The target is a bacterial XRE family transcriptional regulator: MPTSKRPASDARKVFGIRLREARWERDLTLEDVAEKADMNWSYIAQVERGERNVSIDNLAALADAVDMALPDLLQPLPAGTDDQKTQAVSKKKKQTNG

The starting binder is an antibody Fv, numbered sequentially along each chain: VH: EVQLVESGGGLVQPGGSLRLSCAASGYTSTSGITHWVRQAPGKGLEWIGGINTGSGKTIFSPKFKGRFTISADTSKNTAYLQMNSLRAEDTAVYYCAREDFEDDRTYWGQGTLVTVSS VL: DIQMTQSPSSLSASVGDRVTITCRASSSSRYFEVHWYQQKPGKAPKLLIYSDNRLVSGVPSRFSGSRSGTDFTLTISSLQPEDFATYYCQQGHDPILPWTFGQGTKVEIK

The predicted pose of the binder on its target:
Amino acid sequence: MPTSKRPASDARKVFGIRLREARWERDLTLEDVAEKADMNWSYIAQVERGERNVSIDNLAALADAVDMALPDLLQPLPAGTDDQKTQAVSKKKKQTNG
Amino acid sequence: EVQLVESGGGLVQPGGSLRLSCAASGYTSTSGITHWVRQAPGKGLEWIGGINTGSGKTIFSPKFKGRFTISADTSKNTAYLQMNSLRAEDTAVYYCAREDFEDDRTYWGQGTLVTVSS
Amino acid sequence: DIQMTQSPSSLSASVGDRVTITCRASSSSRYFEVHWYQQKPGKAPKLLIYSDNRLVSGVPSRFSGSRSGTDFTLTISSLQPEDFATYYCQQGHDPILPWTFGQGTKVEIK
């Protein structure tokens, strides 16, 4: 439940993971993308970990560097697999509640 | 969070084959790499290779390419190391490790022992 | 592949000592990051430091990492009884690239 204050968004994490996957599929290293985007590779690594509040211009430059449209890098991630989540819908909670 | 359990280790004769499993339990993200690392008795860590479990694309140390293959079955949250043409020097504890892109952590299993001996 | 040469191969130290372990990369042709692991007998490696000097959450602050050129250093500022273990450096700054490990440094009680 979001509050009136805006928390850091999941979009940083979504973009970071999508960028990393795009690089993997294209055999592009952090250095390759850094050269194409005219950015520091360490900055890109931080973006991929969701550690940066990235300007829309930098998001666009990164998308171009991996030859993808920016909206594609913002698509929601597929749901992970959680054995506890699959069963815990009915029985296993992380926190007990007396 | 994610727990990894390797299995399939044991005694095998030289020239034999063995498939190891790395089963993940708990939450397993769709984005990450499962690695295989081995450690011969009294020796250091040696990276074998890894698989991006979302895409199925693999990377290998040149030393093992051709004899070992890595695969994954996402419906079972399990990665596999297929080892062929085993030699005595392949005797080691084999670990799997999950590099999870969602939380940027690497989780390790406790290892499974493979002994290659006649 | 980038080779990581770790030194010393072993050392003896007392509780309270400052311990320094070094890894040297075989090449400086590209930037990479080094990670440090602790391993106790019969256990899997445990990550201590990533990206040269970033401390993993929950790891005591007596552990630190640094780099100078192709030399990477793990320092334990005041050795504790639970720190007697084998330590490994690992190159792997980019998930798309192969991992390589140093040979290990066994830290033993004097």
């Amino acid at each position: 439940m979001p509050t009136s204050k805006r928390p850091a968004s999941d979009a940083r994490k979504v973009f970071g993971i999508r960028l990393r996957e795009a690089r993997w599929e294209r055999d592009l290293t952090l250095e390759d993308v850094a050269e194409k985007a005219d950015m520091n590779w360490s900055y890109i690594a931080q973006v991929e970990r969701g550690e940066r509040n990235v300007s829309i211009d930098n998001l666009a430059a990164l998308a171009d560097a991996v030859d993808m449209a920016l909206p594609d890098l913002l698509q929601p991630l597929p749901a992970g697999t959680d054995d506890q989540k699959t069963q815990a819908v009915s029985k296993k909670k992380k926190q007990t509640n007396g | 969070e994610v727990q990894l359990v390797e299995s399939g280790g044991g005694l095998v004769q030289p020239g034999g084959s063995l498939r190891l499993s790395c089963a993940a339990s708990g939450y397993t993200s769709t984005s990450g790499i499962t690695h295989w690392v081995r450690q011969a008795p009294g020796k250091g860590l040696e990276w074998i290779g890894g698989i991006n479990t979302g895409s199925g694309k693999t990377i290998f140390s040149p030393k093992f390419k051709g004899r070992f293959t890595i695969s994954a079955d996402t419906s079972k949250n399990t990665a596999y190391l297929q080892m062929n043409s085993l030699r005595a020097e392949d005797t080691a504890v084999y670990y799997c490790a999950r590099e999870d892109f969602e939380d940027d952590r690497t989780y390790w299993g406790q290892g499974t022992l493979v002994t290659v001996s006649s | 592949d980038i080779q990581m040469t770790q030194s010393p191969s072993s050392l003896s130290a007392s509780v309270g000592d400052r311990v320094t372990i070094t890894c040297r990369a075989s090449s400086s042709s590209r930037y990479f990051e080094v990670h440090w692991y602790q391993q106790k007998p019969g256990k899997a490696p445990k990550l201590l430091i990533y990206s040269d000097n970033r401390l993993v959450s929950g790891v005591p602050s007596r552990f630190s990492g640094s780099r100078s050129g192709t030399d990477f250093t793990l320092t334990i500022s005041s050795l504790q009884p639970e720190d007697f273990a084998t330590y490994y450096c690992q190159q792997g700054h980019d998930p798309i690239l192969p991992w390589t490990f140093g040979q290990g440094t066994k830290v033993e009680i004097k």

Every structure and binding outcome here is a computed prediction, not a measurement.

Should light-chain R54→Y be a priority when choosing binders to make? No, predicted binding falls sharply from that of the starting design, our first template. In CDR-L2, R54 forms a salt bridge with the target's E51, despite lying near the like charge of target R49. With tyrosine, the complex cannot be modelled reliably, so its new contacts are unknown. The attraction to E51 may matter more than any repulsion from R49.

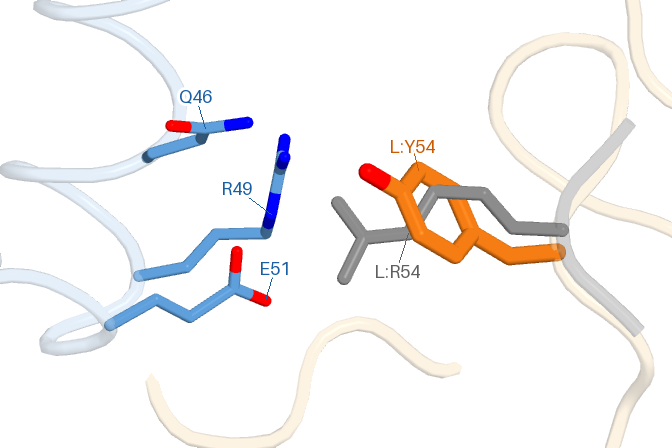
Light-chain R54→Y laid onto the template's pose near target Q46, R49 and E51, with the old side chain gray, the new one orange and the target's residues blue. Each close-up shows one of several predicted models, with close polar atoms joined by dashes; a bond that most other predictions lack is treated as absent in the text.

If the binder carried heavy-chain F101→L, would it bind more strongly? No, it is predicted to weaken. This CDR-H3 phenylalanine lies against R20 and E21 on a target helix, while its backbone hydrogen-bonds to target K13. Leucine keeps R20 and reaches target W24, but gives up E21 and the hydrogen bond, and heavy-chain I59 loses touch with W24. A smaller, branched side chain probably covers this surface less well than a flat ring.

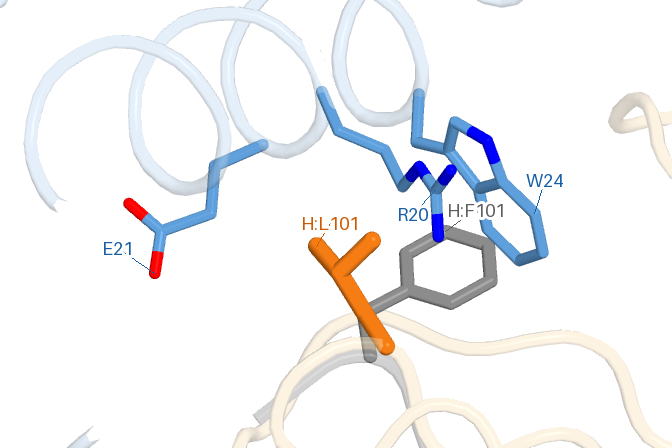
Heavy-chain F101→L beside target R20, E21 and W24, with the old binder laid onto the new pose.

What does light-chain E33→I do to predicted binding? Decline, and a steep one. E33, in CDR-L1, rests against the target's W41. A hydrophobic side chain might seem a natural partner for tryptophan, yet the mutant yields no trustworthy docked structure. Glutamate's charge or shape may be needed here, though that contact alone does not explain so large a drop.

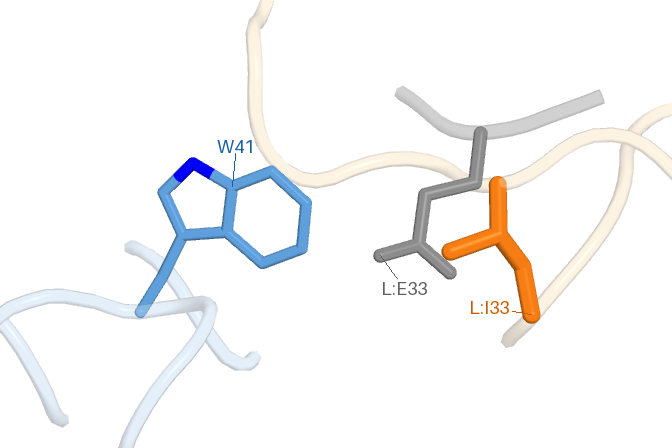
Light-chain E33→I laid onto the template's pose beside target W41.

Is heavy-chain F101→R a gain, a loss or neutral? A predicted loss. Arginine forms a salt bridge with target E21, touches W24 and makes a backbone hydrogen bond to R20 in place of K13. But the binder shifts, and heavy-chain T28, S31 and S55 lose their hydrogen bonds to target T81, E21 and E25, respectively. The new charge pair apparently cannot make up for the missing ring and the disturbed neighbours.

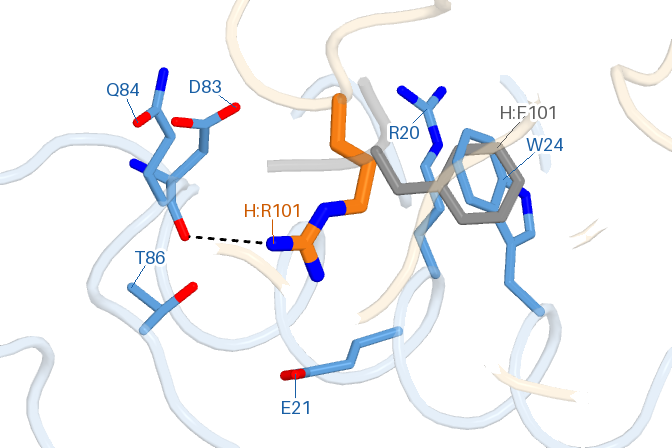
Heavy-chain F101→R with target R20, E21, W24, D83, Q84 and T86, the old binder laid onto the new pose.

Does heavy-chain S31→F deserve priority? Yes, predicted binding rises, and this mutant becomes the template. The CDR-H1 serine offers only a hydrogen bond to target E21. Phenylalanine trades it for contact with the target's I17 and E21 on the helix and L77 and P78 on a loop. Covering this largely nonpolar patch seems worth the trade, even though heavy-chain D104 loses its salt bridges to target K13 and R20.

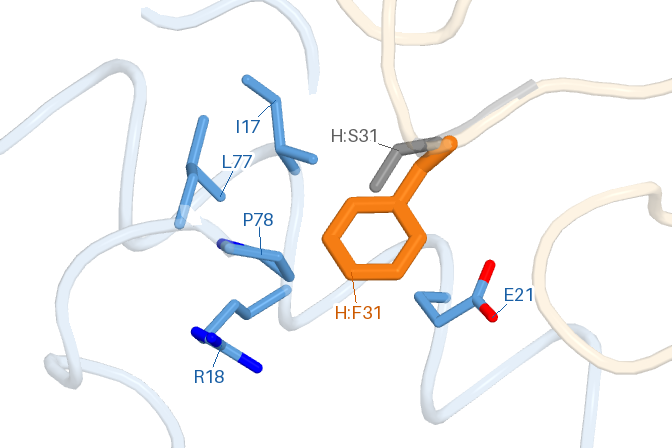
Heavy-chain S31→F among target I17, R18, E21, L77 and P78.

Would heavy-chain F101→W strengthen binding? Yes, it is predicted to, and the swap joins F31 in the template. Phenylalanine at this stage touches target I17, R20 and E21. Tryptophan leaves I17 but spans R20, E21 and W24, and restores the backbone hydrogen bond to K13. Heavy-chain E102 also bonds to K13 again and D104 recovers its salt bridges, while heavy-chain T30 slips off target P78. Leucine and arginine reached W24 too, so the advantage probably comes from a broad aromatic face lying along the helix.

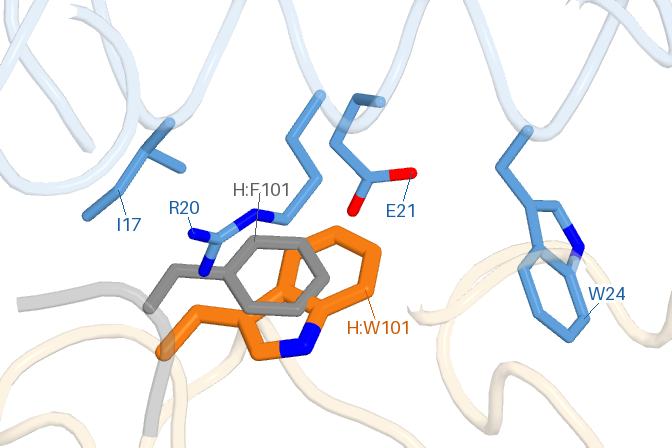
Heavy-chain F101→W alongside target I17, R20, E21 and W24.

Which word sums up the predicted effect of heavy-chain N52→H? Decline. In CDR-H2, asparagine hydrogen-bonds to target E21 and sits against W24. Histidine touches both but makes no hydrogen bond, and heavy-chain E102 loses its backbone bond to target K13. The bulkier ring may be unable to place its donor where the compact amide does.

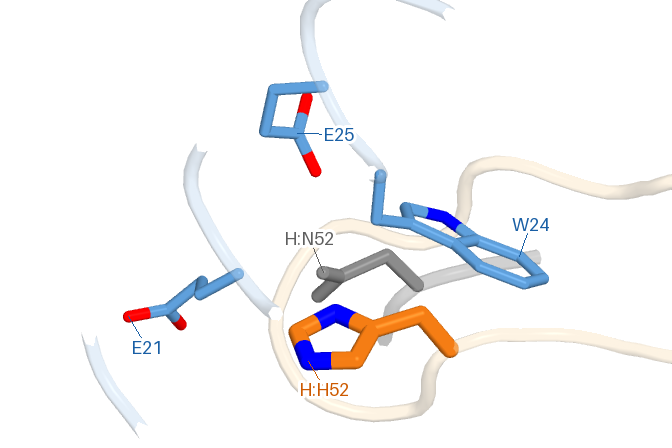
Heavy-chain N52→H near target E21, W24 and E25.

How should we class light-chain Y31→S: gain, loss or neutral? A predicted gain, so it is carried into the template. The CDR-L1 tyrosine leans on the target's E31 and W41. Serine keeps both contacts and adds a hydrogen bond to that glutamate. The shorter side chain seems to put its hydroxyl where the carboxylate can use it, making the ring unnecessary.

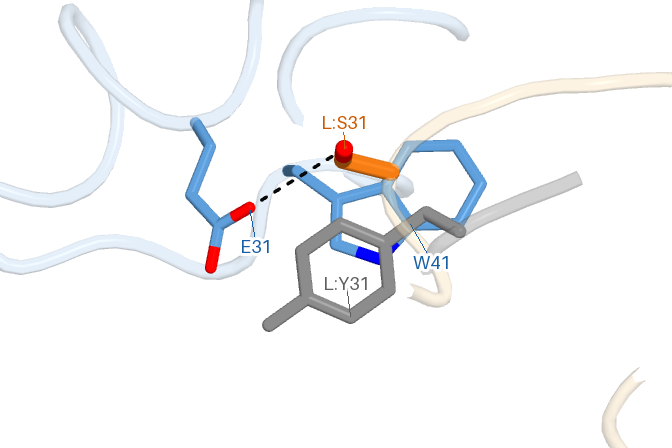
Light-chain Y31→S next to target E31 and W41.

Is there reason to prioritize light-chain H93→N? Not particularly, as predicted binding is about unchanged, and the template keeps histidine. This CDR-L3 residue rests against target L30, whereas asparagine makes a backbone hydrogen bond to target R23. Meanwhile, heavy-chain K57 loses its bond to the backbone of target E25. These changes may roughly cancel.

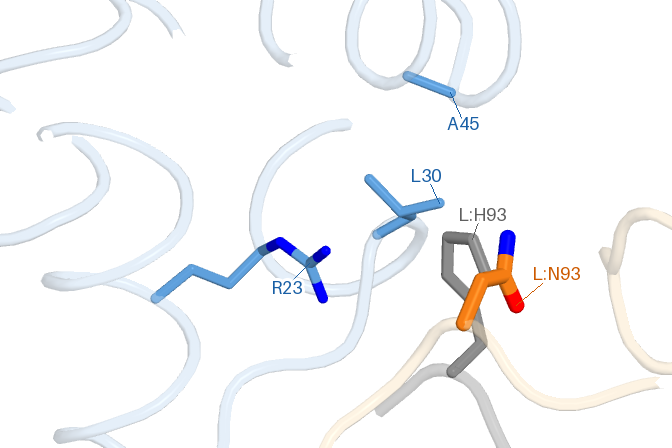
Light-chain H93→N with target R23, L30 and A45.

With light-chain S29→V, would the binder hold on more tightly? No, it is predicted to weaken greatly. The CDR-L1 serine only grazes target E31, and valine has no consistent partner. Yet the binder moves: heavy-chain N52 finds new hydrogen bonds to target W24 and D27, while heavy-chain Y27 and T28 lose their hold on target G80 and T81. The local contacts do not explain this, though a branched side chain might reshape its own loop.

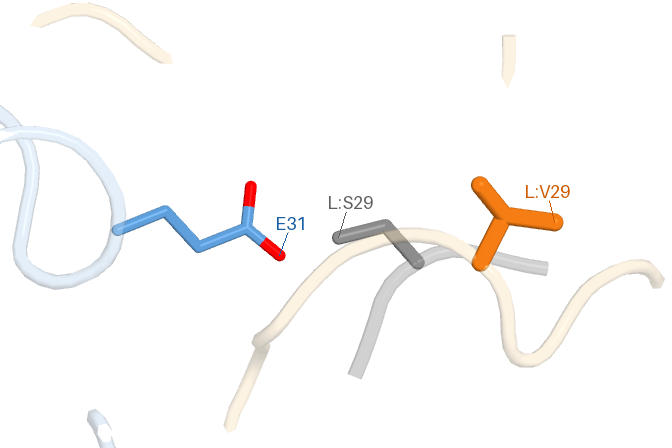
Light-chain S29→V near target E31.

What is the predicted effect of light-chain R30→M? None, or close to it, so arginine stays. In the template, this CDR-L1 residue hydrogen-bonds to target W41 through its backbone, and methionine does the same. Heavy-chain N52 also picks up contact with target W24. A bond made by the main chain can survive a change of side chain, which likely explains the tolerance.

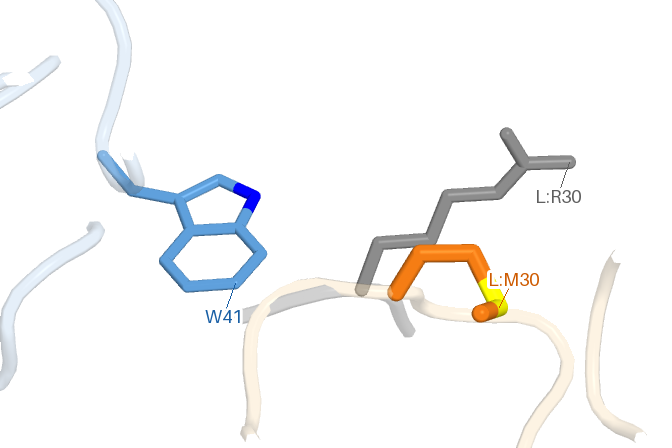
Light-chain R30→M beside target W41.

Does heavy-chain K57→Y count as a gain, a loss or neutral? A large predicted loss. The CDR-H2 lysine hydrogen-bonds to the backbone of target W24 and E25 near the end of their helix, and forms a salt bridge with D27. Tyrosine merely touches D27. The binder shifts, and heavy-chain Y27 and T28 again let go of target G80 and T81. Exposed carbonyls and an aspartate form a negative patch that seems to need lysine's positive tip.

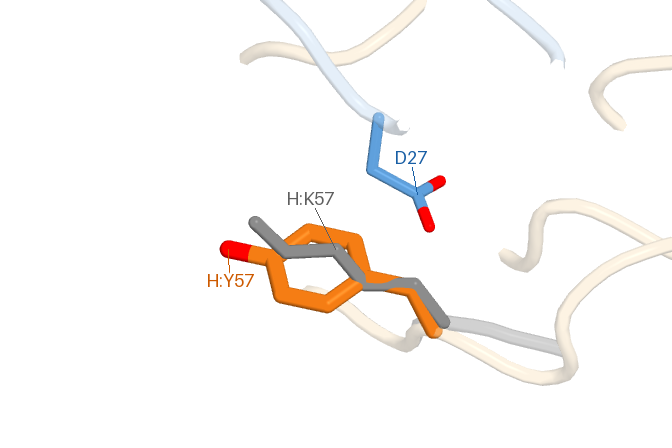
Heavy-chain K57→Y by target D27, with the old binder laid onto the new pose.

Should light-chain S51→G move up the list of binders to make? There is no particular reason, since predicted binding hardly changes, and the template stands. The CDR-L2 serine hydrogen-bonds to target R49, which glycine only brushes. Elsewhere, light-chain R67 comes into contact with target W41. Either the serine's bond is worth little or the new contact offsets it.

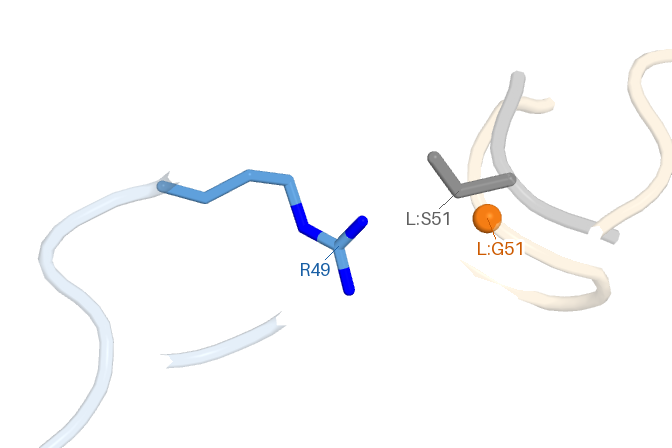
Light-chain S51→G near target R49.

Would light-chain S51→R make binding stronger? No, it is predicted to stay about the same, and serine is retained. Arginine replaces the hydrogen bond to target R49 with a salt bridge to target E51, but brings its positive charge up against R49. Light-chain E33 also loses the salt bridge it makes with R49 in the template. Benefits and costs seem to balance, and together with glycine this suggests a forgiving position.

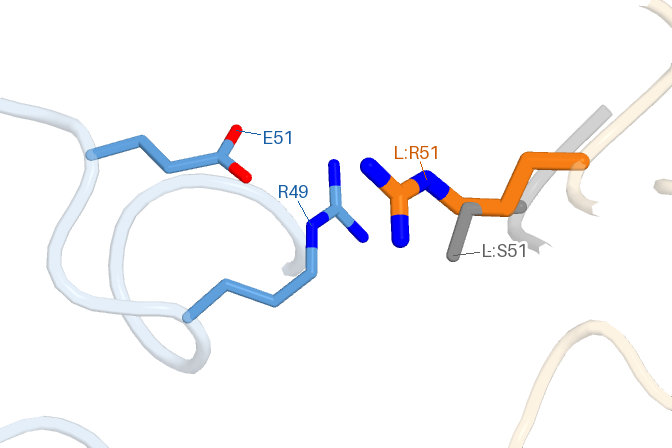
Light-chain S51→R with target R49 and E51.

What verdict describes predicted binding after heavy-chain K57→E? Decline, by a wide margin. Glutamate touches and hydrogen-bonds to target W24, but the salt bridge to D27 and the bond to the E25 backbone are gone. The binder is displaced, and heavy-chain Y27, T30 and N52 lose hydrogen bonds to target G80, A79 and E25, respectively. Since uncharged tyrosine also fares badly, losing the positive group is probably the shared problem, with repulsion a possible extra cost here.

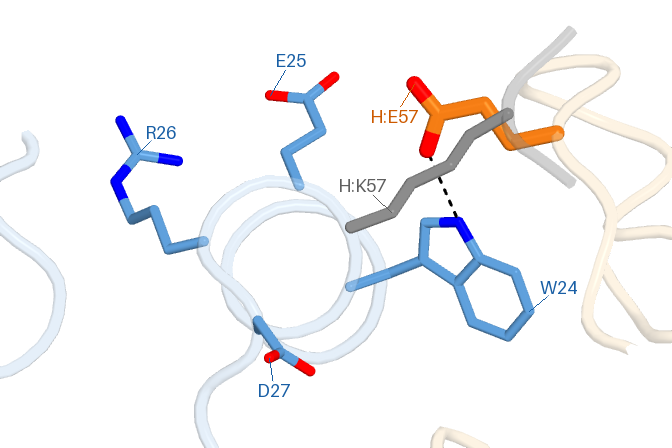
Heavy-chain K57→E beside target W24, E25, R26 and D27.

Where does light-chain D94→G fall among gain, loss and neutral? It is a predicted loss. The CDR-L3 aspartate forms a salt bridge with target R23, touches T29 and hydrogen-bonds to the backbone of L30. Glycine makes only faint contact with R23 and W24, and neighbouring light-chain P95 comes away from target L28. The carboxylate likely anchors this loop, and glycine may loosen it further.

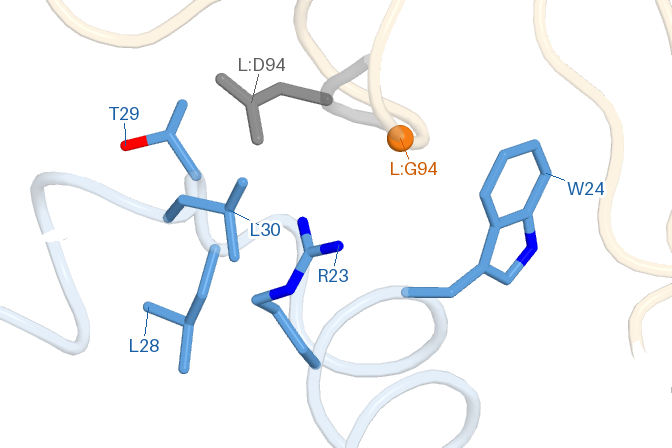
Light-chain D94→G among target R23, W24, L28, T29 and L30.

The best design overall carries heavy-chain S31→F and F101→W with light-chain Y31→S. Its interface is modelled with confidence, and it is predicted to bind far better than the starting design.

Its sequence is: VH: EVQLVESGGGLVQPGGSLRLSCAASGYTSTFGITHWVRQAPGKGLEWIGGINTGSGKTIFSPKFKGRFTISADTSKNTAYLQMNSLRAEDTAVYYCAREDWEDDRTYWGQGTLVTVSS VL: DIQMTQSPSSLSASVGDRVTITCRASSSSRSFEVHWYQQKPGKAPKLLIYSDNRLVSGVPSRFSGSRSGTDFTLTISSLQPEDFATYYCQQGHDPILPWTFGQGTKVEIK

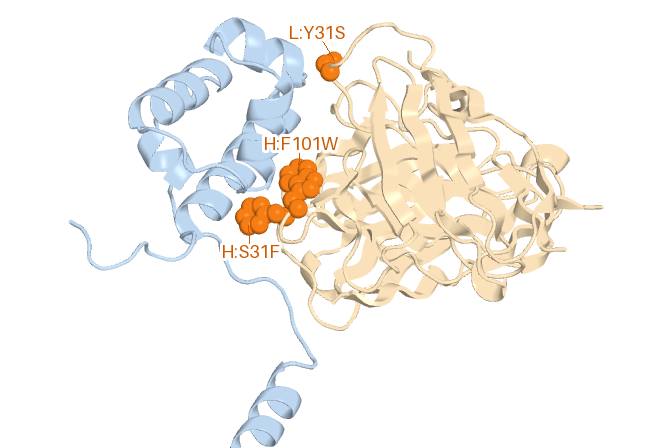
The whole final complex, with the target pale blue, the binder pale orange and the side chains that differ from the start shown as orange spheres.

What, then, does this target want? The predictions favor large aromatic side chains along its helix from K13 to W24: phenylalanine at heavy-chain 31, bridging to target L77 and P78, and tryptophan at heavy-chain 101. Around them, they favor matched charges, with heavy-chain K57 at target D27, light-chain D94 at target R23 and light-chain R54 at target E51. Compact polar residues suit heavy-chain 52, where asparagine bonds to target E25 in the final model, and light-chain 31, where serine bonds to target E31. Light-chain 30, 51 and 93 tolerate the swaps tried.

The predictions argue against removing those matched charges, putting leucine or arginine at heavy-chain 101 or histidine at heavy-chain 52, and placing branched hydrophobic residues at light-chain 29 or 33. They also favor preserving the heavy-chain CDR-H1 hydrogen bonds to the target's A79 to T81 loop, since every mutant that shifts the binder breaks part of that hold and is predicted to bind more weakly.